# Side-chain replacements in a nanobody against Immunity protein 50

Our target was Immunity protein 50 from Bacillales: MWCEFLQRNKFLSSLYAGEVPKLLNVRMAEIKLSDDGRKFTVFFNMPRFADIPPSKWISLGYNTVFVELAFVDITEIMIKSSGGKYRGNIEIQKNEDGKFEVCISGTVEINLTADFGIVKEVTGYISETPE

The starting nanobody, numbered sequentially along its chain, was: QVQLVETGGGLVQPGGSLRLSCTASGFPFPSDYEYWVRQAPGKGLEWLSGINLDTGDPSYARSVKGRFTISRDNAKNTLYLQMNSLQPDDTAVYFCVKSTFDEDESEEGDYWGQGTQVTVSS

Every structure and outcome here was predicted by a model, and none was tested experimentally.

## S99D

Let's begin in the binder's CDR3, where Ser99 lay against target Arg8 and hydrogen-bonded to it. With the replacement S99D, predicted affinity stayed about level, so the starting design remained the baseline.

The aspartate formed a salt bridge with Arg8, but binder Tyr33 lost contact with target Phe116, and binder Arg62 lost its hydrogen bond to target Thr75. The gain and the losses may have cancelled.

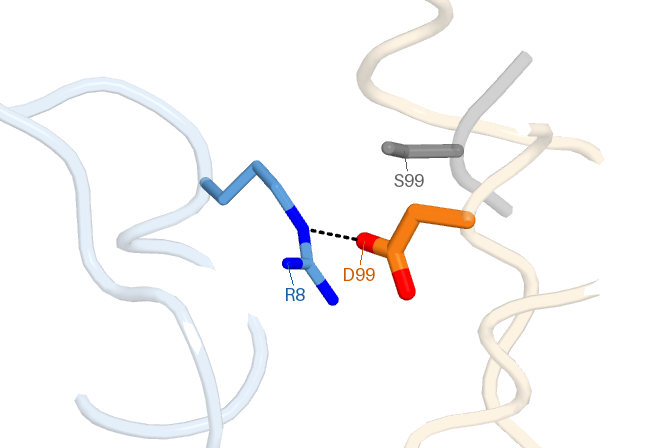
S99D beside target Arg8, with the old side chain gray, the new one orange and the target blue. Only one of the repeated predictions is pictured each time, with dashes for its possible hydrogen bonds; the text counts only contacts that most of the models share.

## S106W

Further along CDR3, Ser106 rested on target Phe11 and Pro54. This candidate put tryptophan there, and computed binding went down. The model could not place the nanobody reliably, so crowding by the large ring is only a possible explanation.

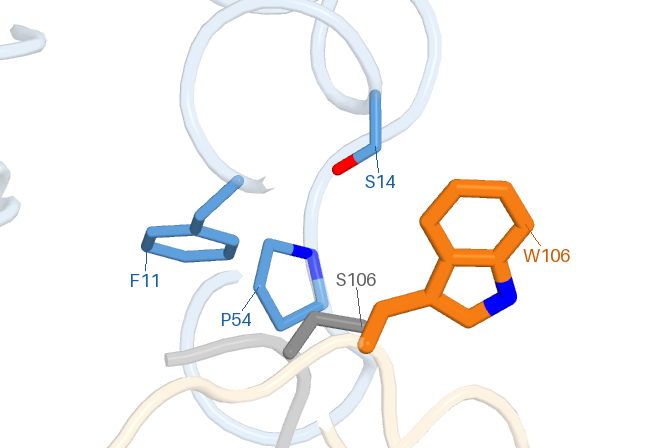
S106W with target Phe11, Ser14 and Pro54.

## D32S

Now to CDR1, where Asp32 leaned on target Lys10. The replacement D32S was predicted to weaken binding greatly. No dependable pose emerged, though we might suspect that a negative charge mattered beside that lysine.

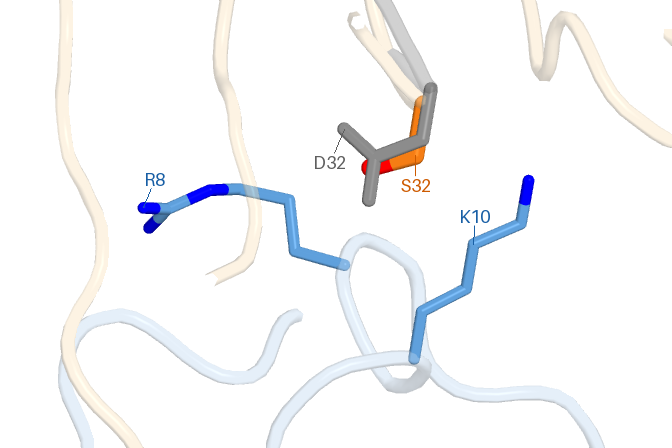
D32S laid onto the baseline's pose, near target Arg8 and Lys10.

## Y33W

Next door, binder Tyr33 touched target Gln7, Arg8, Phe116 and Ile118. What about tryptophan, a larger aromatic? Predicted affinity fell. The binding geometry was uncertain, but perhaps the wider ring fitted poorly among those residues.

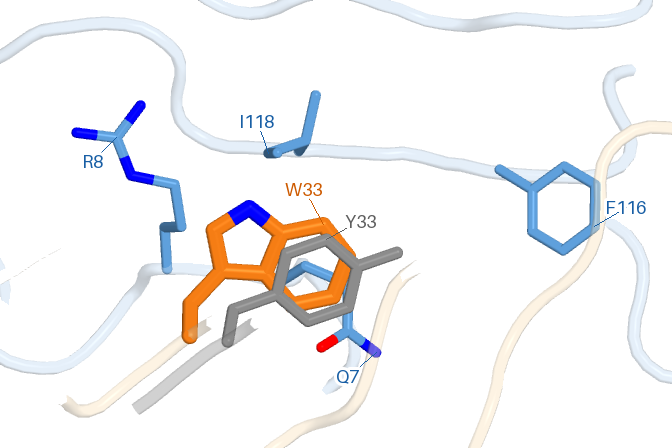
Y33W among target Gln7, Arg8, Phe116 and Ile118.

## Y33T

Y33T offered those same target residues a small, branched side chain that still carried a hydroxyl. Computed binding went down sharply, and the model settled on no convincing arrangement. Threonine was probably too short to cover the surface that the ring had covered.

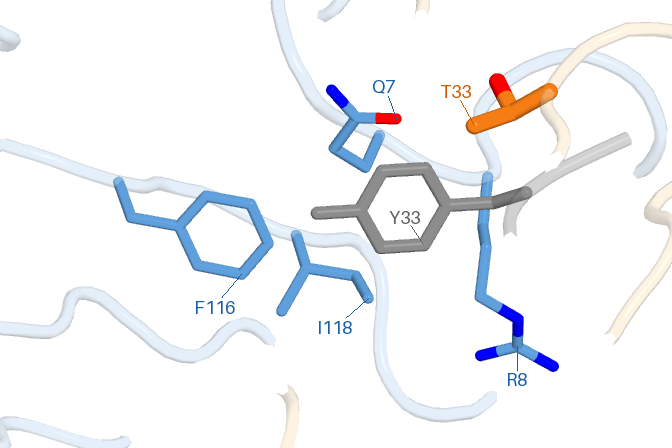
Y33T with target Gln7, Arg8, Phe116 and Ile118.

## E105H

Back in CDR3, Glu105 only grazed target Pro54 and Lys56. When it became histidine, predicted affinity decreased steeply.

There was no trustworthy pose, and such light contacts hardly explain so large an effect. One possibility is that glutamate had attracted the lysine from a distance, since charges need not touch to interact.

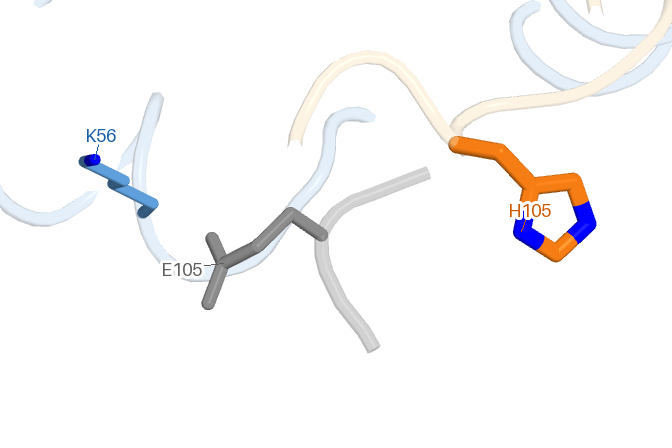
E105H laid onto the baseline's pose, beside target Lys56.

## D54E

In the binder's CDR2, Asp54 formed a salt bridge with target Lys10. D54E kept the charge and added one methylene group. It was predicted to diminish binding. The new contacts could not be established, but the result suggested that reach mattered as well as charge.

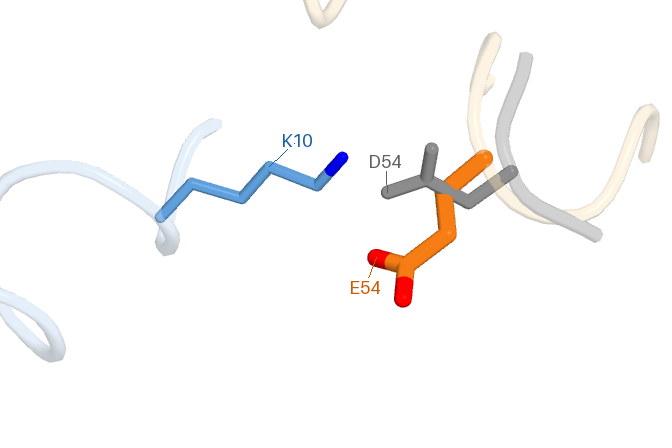
D54E next to target Lys10.

## D32G, S106R and D110N

This candidate combined three replacements. Glycine replaced binder Asp32, which touched target Lys10. Arginine replaced binder Ser106, beside target Phe11 and Pro54. And asparagine replaced binder Asp110, a salt-bridge partner of target Arg8.

Predicted affinity fell, so the starting design was still our baseline. The pose was unresolved, and we cannot blame any one replacement. Removing two acids and adding a base may have suited the target's Arg8 and Lys10 poorly.

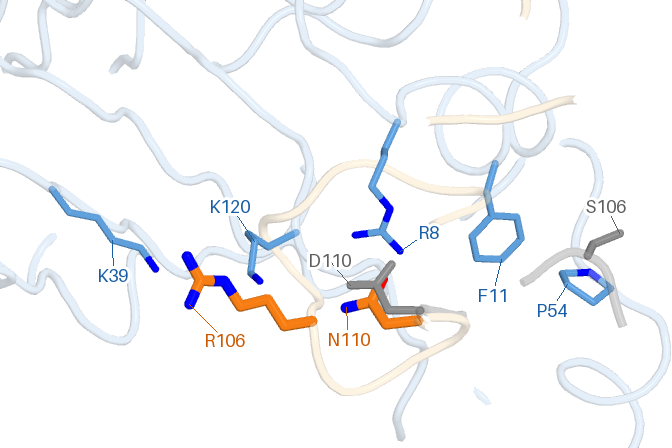
S106R and D110N laid onto the baseline's pose, with target Arg8, Phe11, Lys39, Pro54 and Lys120.

## E108M

Consider Glu108 in CDR3, which lay against target Arg8 and Phe11 and formed a salt bridge with the arginine. E108M exchanged its charge for a flexible, nonpolar chain. Predicted affinity rose substantially, and this candidate became the baseline.

Methionine gave up the salt bridge, kept both packing partners and also reached target Glu121 and Val122. Elsewhere, salt bridges appeared from binder Glu105 to target Lys56 and from binder Asp110 to target Lys120, while binder Asp32 slipped off target Lys10. A patch containing phenylalanine, valine and an acid of its own plausibly suited methionine better than glutamate.

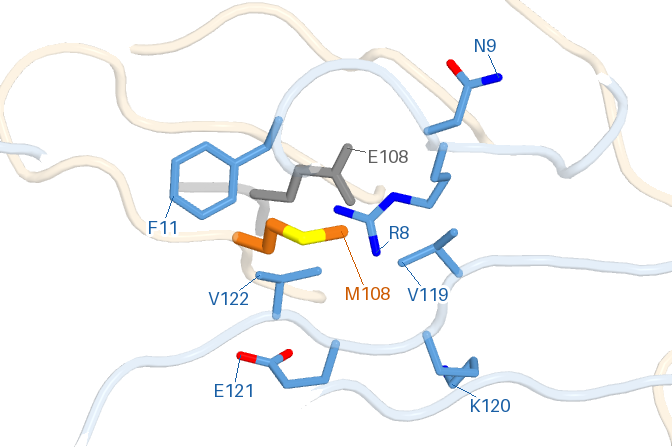
E108M amid target residues including Arg8, Phe11, Glu121 and Val122.

## Y33V

With Met108 in place, binder Tyr33 still sat against target Gln7, Arg8, Phe116 and Ile118. Would valine, compact and hydrophobic, do the job? Y33V was predicted to weaken binding severely, and it yielded no reliable pose. Taken with threonine and tryptophan, it suggested that this site favored a ring of about tyrosine's size.

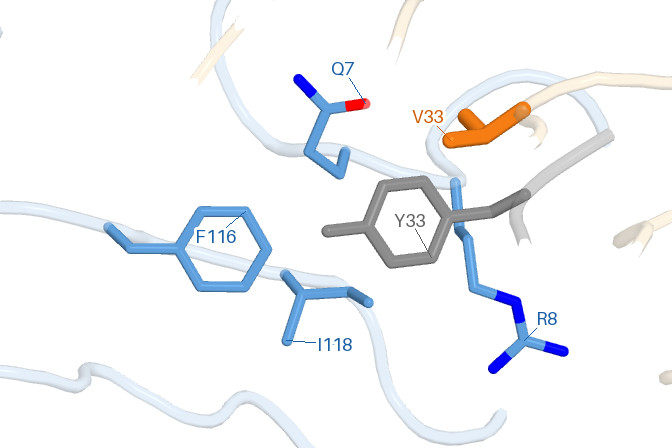
Y33V facing target Gln7, Arg8, Phe116 and Ile118.

## D32Y

In this baseline, binder Asp32 made a salt bridge with target Arg8. With tyrosine in its place, computed binding went down a long way.

The ring lay against target Arg8 and Lys10, and binder Phe101 also reached that lysine. But the salt bridge was gone, as were the links from binder Tyr33, Asn52 and Asp110 to target Phe116, Gln7 and Lys120, respectively. The extra packing apparently could not repay the lost charge and the disturbance around it.

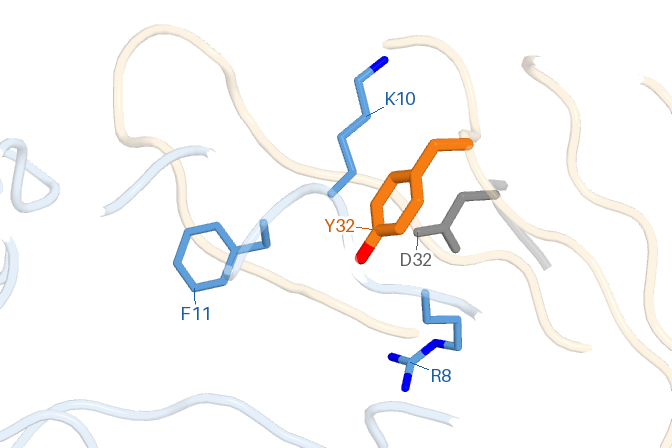
D32Y with target Arg8, Lys10 and Phe11.

## S99D, E103L and G109S

Here three CDR3 residues changed together. Ser99, resting on target Arg8, became aspartate. Glu103, with no lasting target contact, became leucine. Gly109, just brushing Arg8, became serine. Predicted affinity decreased, and the baseline stood.

On the binder, Asp99 made a salt bridge to Arg8, Ser109 made a backbone hydrogen bond to it, and Leu103 found no regular partner. Meanwhile, Asp110 lost its own bridge to that arginine. The new partners may have displaced an existing one, although we cannot separate their effects.

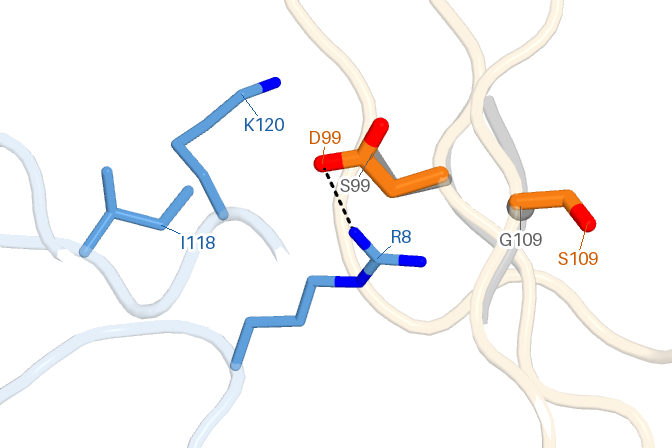
S99D and G109S near target Arg8, Ile118 and Lys120.

## S106G

Let's return to binder Ser106, which now rested on target Pro54. S106G removed its side chain altogether. That was predicted to boost binding, and Gly106 joined Met108 in the baseline.

The glycine's backbone hydrogen-bonded to target Trp57. Binder Asp32 gained packing against target Arg8 and Lys10 and a hydrogen bond to the lysine's backbone, though binder Asp110 lost its bridge to target Lys120. Glycine allows backbone angles that other residues resist, so it may have let the loop settle closer, which would also fit tryptophan's poor showing here.

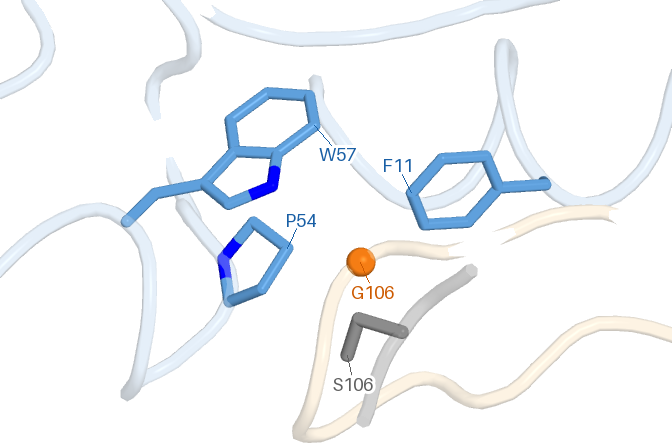
S106G beside target Phe11, Pro54 and Trp57.

## P28T, E103L and G109E

In CDR1, Pro28 had no consistent target contact and became threonine. In CDR3, Glu103 skimmed target Ser14 and Pro54 and became leucine, while Gly109 lightly touched target Arg8 and became glutamate. Computed binding went up, and all three replacements were carried forward.

Binder Leu103 now nestled against target Phe11, whereas neither of the other new residues held a steady contact. It is tempting to credit that hydrophobic packing. Remember, though, that E103L was never tried alone, and it had also appeared in a combination that lost ground.

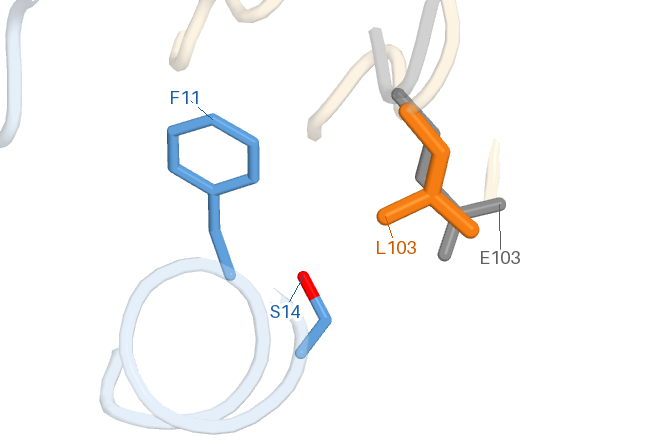
E103L with target Phe11 and Ser14.

## D102P, D104S and G106P

Staying in CDR3, Asp102 made glancing contact with target Phe11. Binder Asp104 hydrogen-bonded through its backbone to target Ser55 and Lys56, as Gly106 did to target Trp57. This candidate put prolines at 102 and 106 and serine at 104. Predicted affinity fell heavily, and the baseline was kept.

Binder Pro102 and Ser104 had no stable contacts, and Pro106 scarcely reached target Phe11 and Pro54. Binder Asp32, Leu103 and Glu105 also lost their links to target Asn9, Phe11 and Lys56, respectively. Proline restricts the backbone and lacks an amide hydrogen, so the loop may have lost the shape it needed, but no single replacement was isolated as the cause.

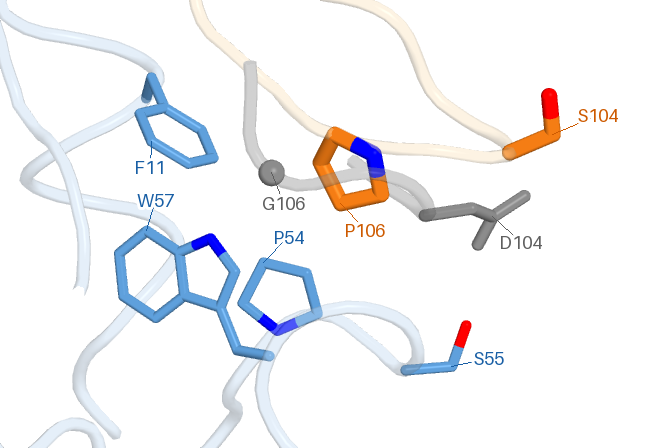
G106P and D104S with target Phe11, Pro54, Ser55 and Trp57.

## D32Y on the updated baseline

By now, binder Asp32 lay against target Arg8 and Lys10 and hydrogen-bonded to the target backbone at Asn9 and Lys10. How did tyrosine fare in this setting? It was again predicted to diminish binding greatly, and Asp32 stayed.

The ring kept the packing but not the hydrogen bonds. Binder Tyr33 came away from target Phe116 and Ile118, and binder Asn52 lost its hydrogen bond to target Gln7. In both settings, then, the bulky ring seemed to unsettle neighboring contacts.

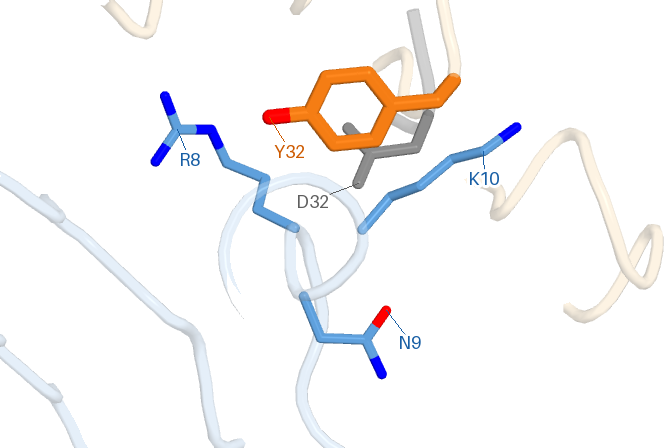
D32Y beside target Arg8, Asn9 and Lys10.

## P28T, E103L, S106G, E108M and G109E together

The best candidate overall carried these five replacements. Its predicted affinity had risen far above that of the start, and its interface was modelled with confidence.

Its sequence was: QVQLVETGGGLVQPGGSLRLSCTASGFTFPSDYEYWVRQAPGKGLEWLSGINLDTGDPSYARSVKGRFTISRDNAKNTLYLQMNSLQPDDTAVYFCVKSTFDLDEGEMEDYWGQGTQVTVSS

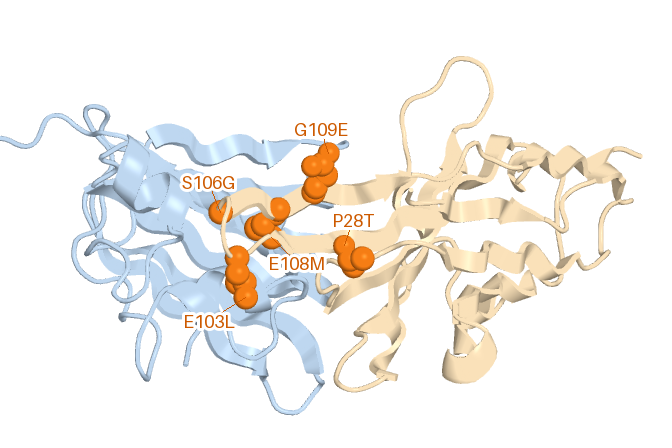
The whole final complex, with the target pale blue, the binder pale orange and side chains that differ from the start as orange spheres.

So what did this target want from a binder? Around its Arg8 and Lys10, the predictions favored short acids at binder positions 32, 54 and 110. They favored tyrosine at 33, spanning target Gln7, Arg8, Phe116 and Ile118. Binder Trp47, Asn52, Ser59, Arg62 and Phe101 also contributed contacts but were never varied.

Around target Phe11, the predictions favored nonpolar side chains, most clearly methionine at binder position 108 and possibly leucine at 103. Along target Ser55 to Trp57, they favored a CDR3 backbone free to make hydrogen bonds, with glycine at 106 and glutamate at 105 facing target Lys56.

They argued against replacing binder Asp32, shrinking or enlarging Tyr33, lengthening Asp54, adding bulk at 106 and, more tentatively, stiffening CDR3 with prolines. Nor did they reward every salt bridge to target Arg8: adding one at 99 left computed binding level, while trading the one at 108 for broader packing gave the largest predicted gain.